The binder covers a mixed patch on an ABC transporter ATPase from Cytophaga. Exposed aromatic residues on the target's strands lie at one side, greasy residues near the end of its chain at another, and arginines and lysines are scattered between them. The target sequence may be a single domain of the protein. The binding outcomes and the structures behind them are all computed from modelled complexes; none is measured.

Target sequence: MLVPFEQLSDQSKVWIYATQAPFTRDQIDCITHELKAFTANWQAHGADLKASFEIKYNHFIVIGVDEEHHAPSGCSIDKSVQVIKNIESKLNIDLMNRMVVYVLEGDSVQIIKSKDIPAAIERGSLHTDSQVFDNTITGMVKYRTHWISSAQSTWLNRYFTLV

Starting binder, a 69-residue minibinder: QRERLIREYTSYVAKMARLRADYAQLAARYNQARDRHEKQKIEFQMEDVAFLAEFIREKFRQFLRELAQ

The target's aromatic corner is Trp15 and Tyr17, with Ile77 and Val81 nearby. Its positive charges include Lys85, Arg98, Lys115 and Arg158, and its greasy end is Leu162 and Val163. In the starting model, binder helix 2 does most of the work. His37 meets the aromatic corner, Phe44 packs around Arg98, Met99 and Trp155, and Asp48 pairs with Arg158. Phe51, Leu52 and Phe55 continue along the same helix. From helix 1, Lys15 and Leu19 reach Leu162.

Each round below is compared with the baseline, the best design so far.

## Round 1: Arg18 to Met, Leu19 to Phe, Phe51 to Tyr

With these three mutations, predicted affinity is far lower, and the baseline stays. Arg18 only grazes the target's Leu162, Leu19 packs against it, and Phe51 rests on Lys115, Pro118 and Tyr159. The model finds no reliable placement for the variant, so its new contacts can't be read. One possible factor is the polar hydroxyl that Tyr51 brings to a greasy contact.

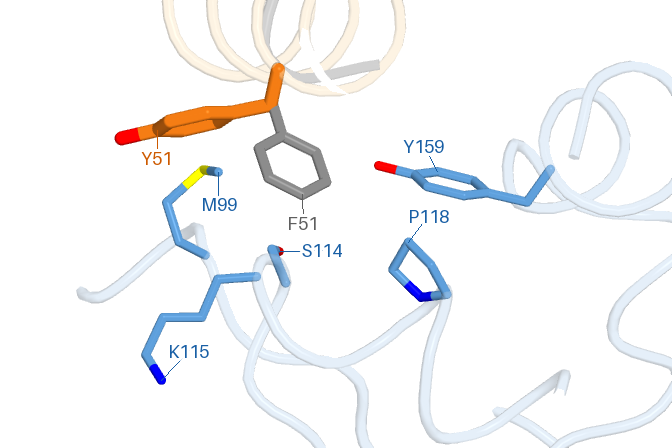
Binder Phe51 (gray) to Tyr (orange), laid onto the earlier design's pose, beside target residues (blue) including Lys115, Pro118 and Tyr159. Throughout, dashed lines are the polar contacts of just the one model drawn; a bond that most other predictions lack is treated as absent in the text.

## Round 2: His37 to Trp, Phe55 to Tyr

This pair is predicted to bind more tightly and becomes the baseline. His37 hydrogen-bonds to the target's Trp15 and Tyr17 and packs on Trp15, Ile77 and Val81; Trp37 keeps only the packing on Trp15. Tyr55 holds the same neighbours as Phe55, Pro118 and Val163. The contact list shrinks, so it doesn't explain the gain, though a large aromatic ring plausibly suits Trp15.

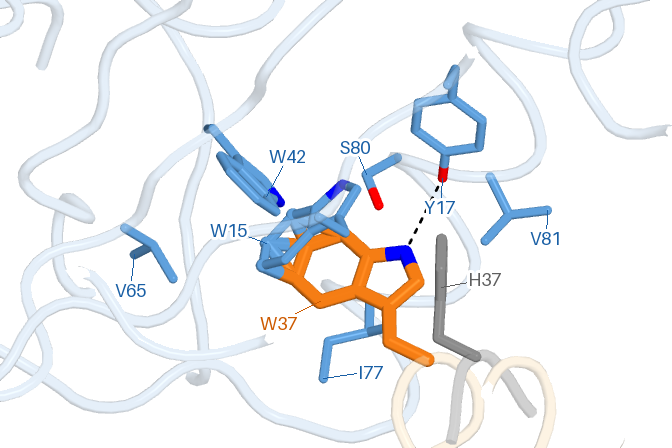
Binder His37 to Trp, near target Trp15, Tyr17, Ile77 and Val81.

## Round 3: Arg36 to Pro, Gln45 to Asp

Predicted binding is reduced, and the baseline stays. Arg36, at the start of helix 2, sits near the target's Lys85, a pairing of like charges. Pro36 removes that clash but merely grazes Asp78. Residue 45 has only slight contact either way, first with Thr136, then with Trp155. Leu19 gains packing on Arg158. These contacts don't account for the loss.

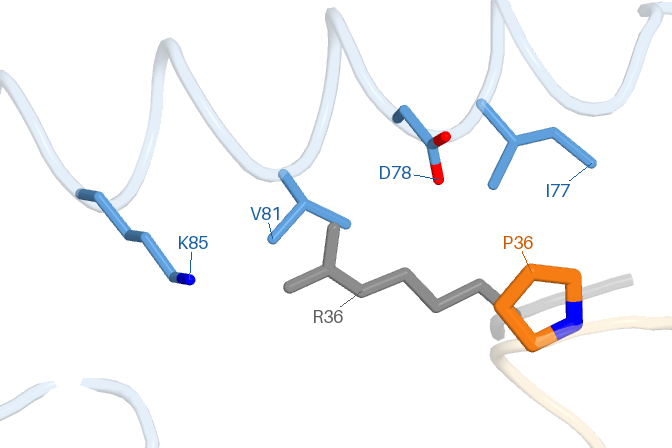
Binder Arg36 to Pro, near target Ile77, Asp78, Val81 and Lys85.

## Round 4: Glu47 to Asp, Leu52 to Arg

Here the predicted loss is large, and the baseline is kept. Asp47 gains a salt bridge with the target's Arg98, where Glu47 had only touched Met99 lightly. Leu52 packs on Arg158 and Tyr159; Arg52 still reaches both, but the binder settles in a different pose. A likely contributor is repulsion between Arg52 and Arg158, both positive.

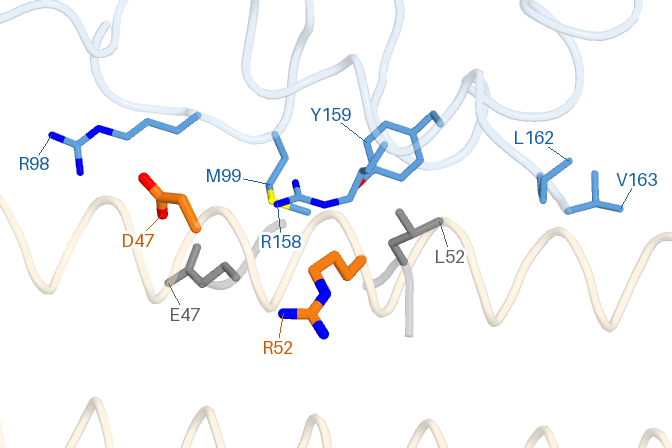
Binder Leu52 to Arg and Glu47 to Asp, near target Arg98, Met99, Arg158 and Tyr159.

## Round 5: Phe44 to Arg, Leu52 to Val

The variant is predicted to bind far more weakly, so nothing is carried forward. Phe44, midway along helix 2, packs on the target's Arg98, Met99 and Trp155, while Leu52 packs on Arg158 and Tyr159. No dependable pose emerges for the replacements. Arg44 would bring positive charge towards Arg98, which probably hurts; the share due to the shorter Val52 is unknown.

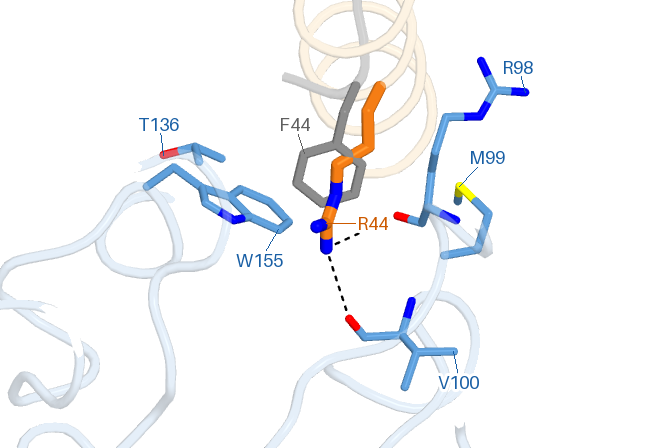
Binder Phe44 to Arg, near target Arg98, Met99, Thr136 and Trp155.

## Round 6: Trp37 to Lys, Asp48 to Tyr

Predicted affinity drops sharply, and the baseline stays. Lys37 leaves the target's Trp15 for Thr136 and Thr138. Asp48 has a salt bridge with Arg158 and a hydrogen bond to Tyr159; Tyr48 packs on Ile117, Pro118, Trp155 and Tyr159 instead, in a different overall pose. Losing the negative charge that answers Arg158 may be part of the cost.

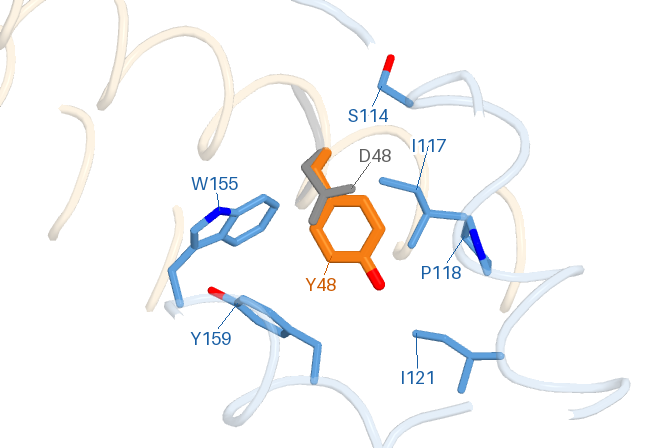
Binder Asp48 to Tyr, with the old binder laid onto the new pose, near target Ile117, Pro118, Trp155 and Tyr159.

## Round 7: Glu38 to Arg, Ile56 to Tyr

These mutations bring a predicted loss, and the baseline is unchanged. Tyr56 packs on the target's Leu162 just as Ile56 does. Glu38 lightly touches Lys13, whereas Arg38 has no lasting contact, perhaps because both are positive. Elsewhere, Lys15 loses its hydrogen bond to the backbone of Leu162 and Tyr55 its packing on Val163, while Leu19 gains Arg158 and Trp37 gains Thr138.

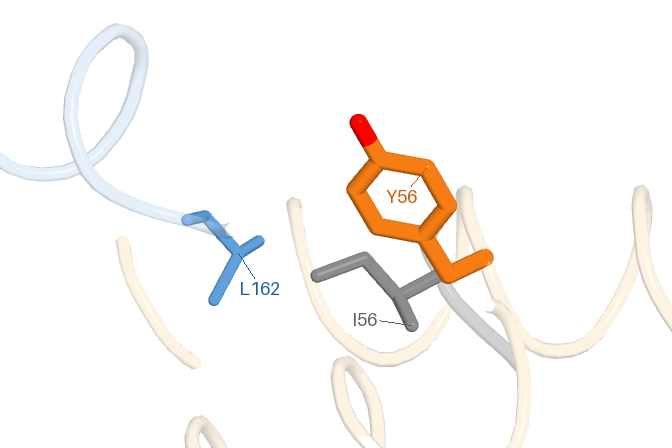
Binder Ile56 to Tyr, near target Leu162.

## Round 8: Phe51 to Leu, Leu52 to Tyr

Predicted binding is improved, and both mutations enter the baseline. Phe51 packs on the target's Lys115; Leu51 reaches Met99 and Ser114 as well. Tyr52 keeps Leu52's contacts with Arg158 and Tyr159. The pose shifts, bringing Asp35 onto Gly74 and giving Arg36 hydrogen bonds to Asp78, at the expense of helix 1 contacts with Leu162. The greasy Leu51 plausibly suits Met99, but the pair is not separated.

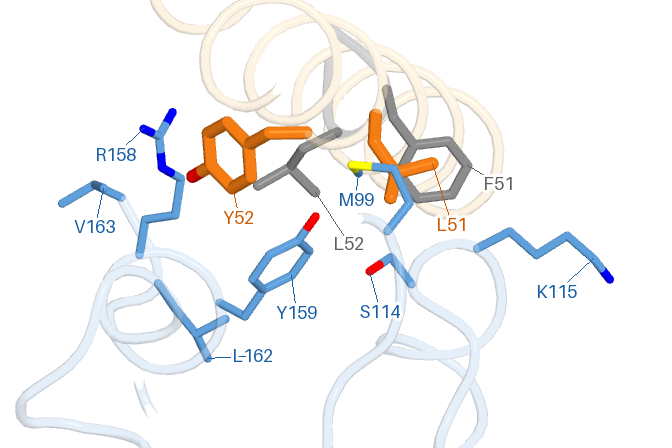
Binder Phe51 to Leu and Leu52 to Tyr, near target Met99, Lys115, Arg158 and Tyr159.

## Round 9: Lys15 to Glu, Trp37 to Arg

The result is a large predicted loss, and the baseline stays. Lys15 packs on the target's Val163 and hydrogen-bonds to its backbone. Trp37 now packs on Lys13, Trp15, Ile63 and Ile77 and hydrogen-bonds to Tyr17. The variant has no trustworthy pose. Arg37 would swap an aromatic ring for a positive charge near Lys13, a plausible handicap.

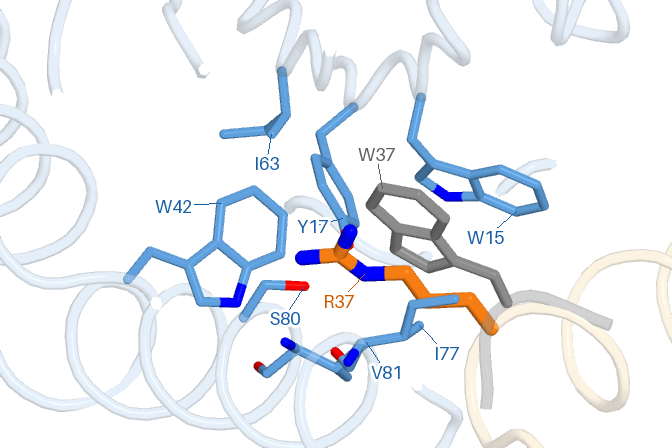
Binder Trp37 to Arg, laid onto the earlier design's pose, near target Trp15, Tyr17, Ile63 and Ile77.

## Round 10: Phe44 to Tyr, Leu51 to Arg, Tyr55 to Lys

Predicted binding is greatly reduced, and the baseline holds. Before the change, Phe44 packs on the target's Arg98, Met99, Thr136 and Trp155, Leu51 on Met99, Ser114 and Lys115, and Tyr55 on Pro118 and Tyr159. Afterwards the placement is too uncertain to interpret. Arg51 would set like charge beside Lys115, which may contribute; the round can't apportion blame.

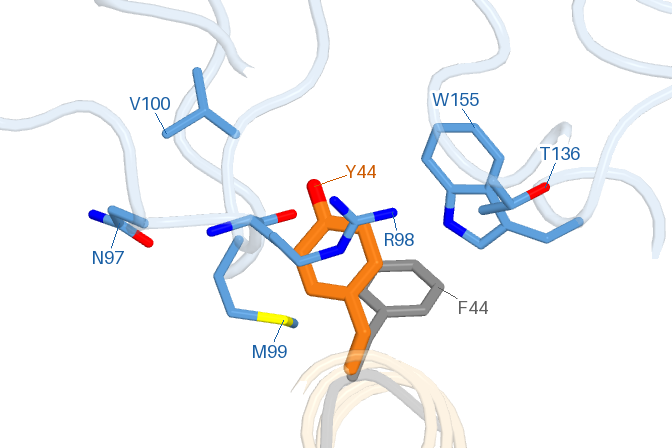
Binder Phe44 to Tyr, laid onto the earlier design's pose, near target Arg98, Met99, Thr136 and Trp155.

## Round 11: Arg36 to Pro, Trp37 to Tyr, Tyr52 to Leu

This trio is predicted to bind far more weakly and is not kept. Pro36 loses Arg36's hydrogen bonds to the target's Asp78 and its packing on Asp78, Val81 and Lys85. Tyr37 still packs on Trp15 and hydrogen-bonds to the backbone of Ile16. Leu52 adds Leu162 to Arg158 and Tyr159. The pose shifts, and Gln40 loses Trp15. Missing contacts around Asp78 may explain part of the drop.

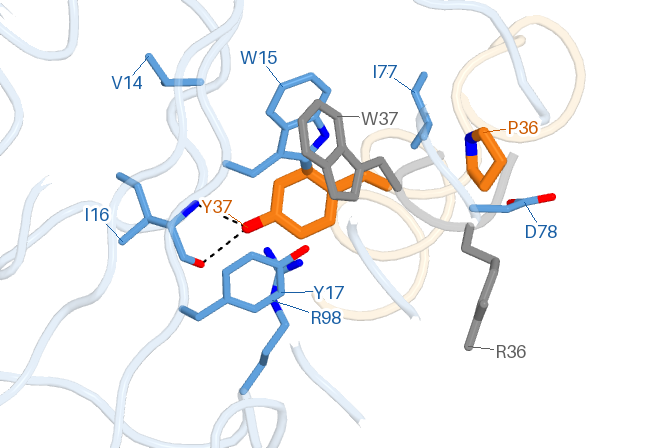
Binder Trp37 to Tyr and Arg36 to Pro, near target Trp15, Ile16, Tyr17 and Asp78.

## Round 12: Gln40 to Pro, Phe44 to Ala

Predicted affinity is much lower, and the baseline remains. Gln40 packs on and hydrogen-bonds to the target's Trp15; Phe44 fills its usual place by Arg98, Met99, Thr136 and Trp155. The variant's pose is unreliable. Proline inside a helix tends to disrupt it, and alanine is far smaller than phenylalanine, so either change could be costly.

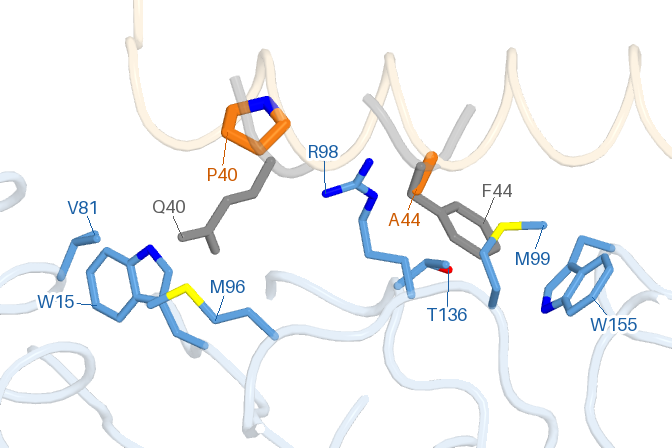
Binder Phe44 to Ala and Gln40 to Pro, near target Trp15, Arg98, Met99 and Trp155.

## Round 13: Lys15 to Leu, Asp35 to Glu

A large predicted loss follows, with no change to the baseline. Lys15 hydrogen-bonds to the backbone of the target's Val163, and Asp35, in the loop before helix 2, packs on Gly74 and Ile77. No clear pose replaces these contacts. Leucine's side chain cannot hydrogen-bond, a plausible part of the loss; the effect of the longer Glu35 stays unresolved.

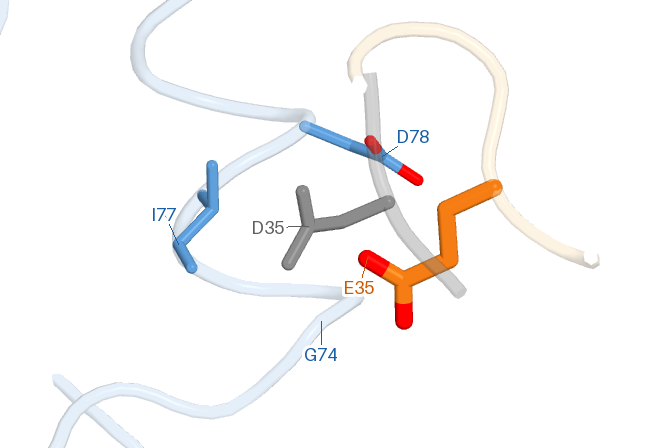
Binder Asp35 to Glu, near target Gly74, Ile77 and Asp78.

## Round 14: Trp37 to Tyr, Lys41 to Ile, Tyr52 to Leu

Predicted affinity is higher, and all three mutations join the baseline. Tyr37 packs on the target's Trp15, Tyr17 and Arg98 and hydrogen-bonds to the backbone of Ile16. Lys41 barely meets Trp15, whereas Ile41 packs on Arg98 and Thr136. Leu52 keeps Arg158 and Tyr159, and Lys15 and Leu19 regain Leu162. Round 11 shares the changes at 37 and 52 yet loses, so the third mutation matters; Ile41's added packing is a likely help.

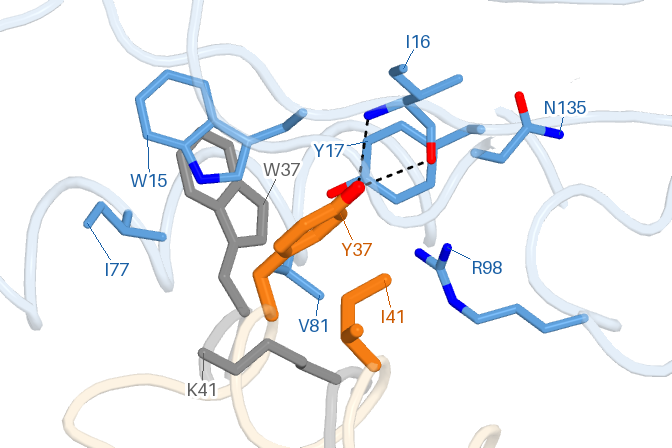
Binder Trp37 to Tyr and Lys41 to Ile, near target Trp15, Ile16, Tyr17 and Arg98.

## Round 15: Ile6 to Glu, Ala33 to Thr

Predicted binding is essentially unchanged, and the baseline stays. Neither position has a lasting target contact before or after, which fits the flat result. Small shifts occur elsewhere: Glu38 gains a salt bridge with the target's Lys13, Ile56 packs on Leu162, and Arg36 loses its backbone hydrogen bond to Asp78.

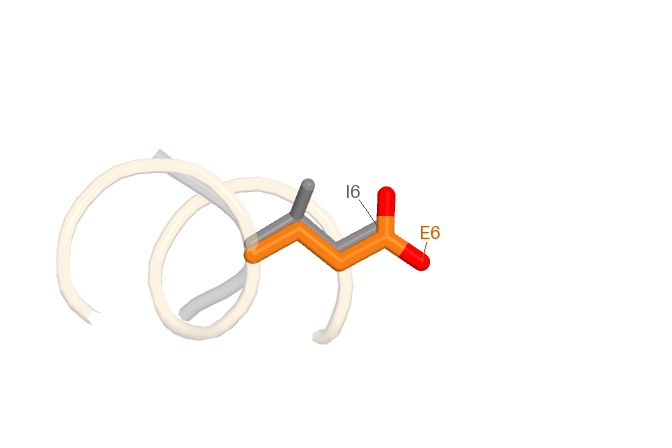
Binder Ile6 to Glu, with no target residue close enough to be drawn.

## Round 16: Lys15 to Leu, Asp48 to Ile

The variant is predicted to bind more weakly, and the baseline is retained. Leu15 only brushes the target's Leu162 and Val163, without Lys15's hydrogen bond. Ile48 packs on Met99 and Trp155 but gives up Asp48's salt bridge with Arg158 and hydrogen bond to Tyr159. Exchanging charge and polarity for grease here probably costs more than it returns.

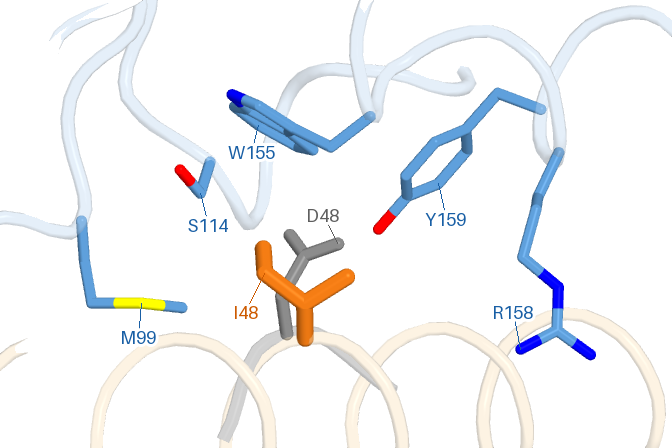
Binder Asp48 to Ile, near target Met99, Trp155, Arg158 and Tyr159.

## Round 17: Arg36 to Pro, Glu47 to Asp, Ile56 to Leu

No real change in predicted affinity results, and the baseline stays. Pro36 trades Arg36's contacts with the target's Asp78, Val81 and Lys85 for packing on Ile77. Asp47 packs on Met99 as Glu47 does, and residue 56 still just touches Leu162. Gln40 gains a hydrogen bond to Arg98. Relief of the like charges at Arg36 and Lys85 may offset the lost contacts.

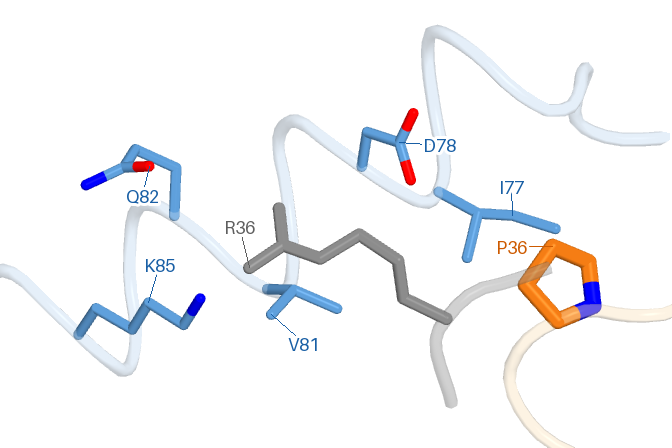
Binder Arg36 to Pro, near target Ile77, Asp78, Val81 and Lys85.

## Round 18: Arg36 to Pro, Glu47 to Asp

Again the prediction is level with the baseline, which is kept. Pro36 packs on the target's Ile77, Asp47 stays on Met99, and Gln40 again gains Arg98, though Asp35 loses Ile77. Only residue 56 separates this variant from the previous one, so Ile56 to Leu appears to matter little. Proline is often tolerated at a helix start, consistent with this result.

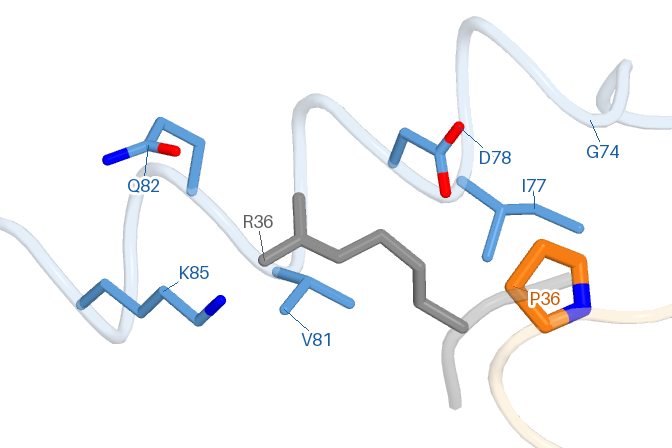
Binder Arg36 to Pro, near target Ile77, Asp78, Val81 and Lys85.

## The final design

The best design is the one from round 14. It differs from the start by His37 to Tyr, Lys41 to Ile, Phe51 to Leu and Phe55 to Tyr; residue 52 is leucine again. Its predicted affinity is far higher than the starting design's, and its modelled interface is confident.

Final binder: QRERLIREYTSYVAKMARLRADYAQLAARYNQARDRYEKQIIEFQMEDVALLAEYIREKFRQFLRELAQ

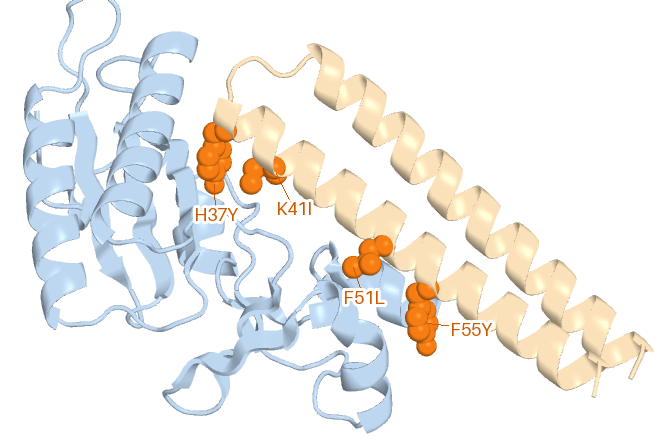
The whole final complex, with the target pale blue, the binder pale orange and the side chains that differ from the start shown as orange spheres.

## What this target wants from a binder

The predictions favor an aromatic side chain at binder position 37, against the target's Trp15. Trp and Tyr both appear in improved designs, while Lys and Arg appear only in losing ones. Position 44 favors Phe beside Arg98, Met99 and Trp155: Arg, Tyr and Ala all accompany large losses, though never alone. Greasy residues look suitable at 41 and 51, and Tyr at 55.

Asp48 answers the target's Arg158, and both replacements tried there come with losses. Lys15 likewise seems worth keeping for its reach to the backbone at the target's greasy end. Position 52 accepts Leu or Tyr, depending on its partners.

The main thing to avoid is extra positive charge facing the target's Lys13, Arg98, Lys115 or Arg158. Proline within helix 2 is also suspect, although at position 36 its effect varies with the surrounding sequence. Positions 6 and 33, away from the target, offer little predicted leverage. Most mutations are tested together, so these preferences are leads rather than isolated effects.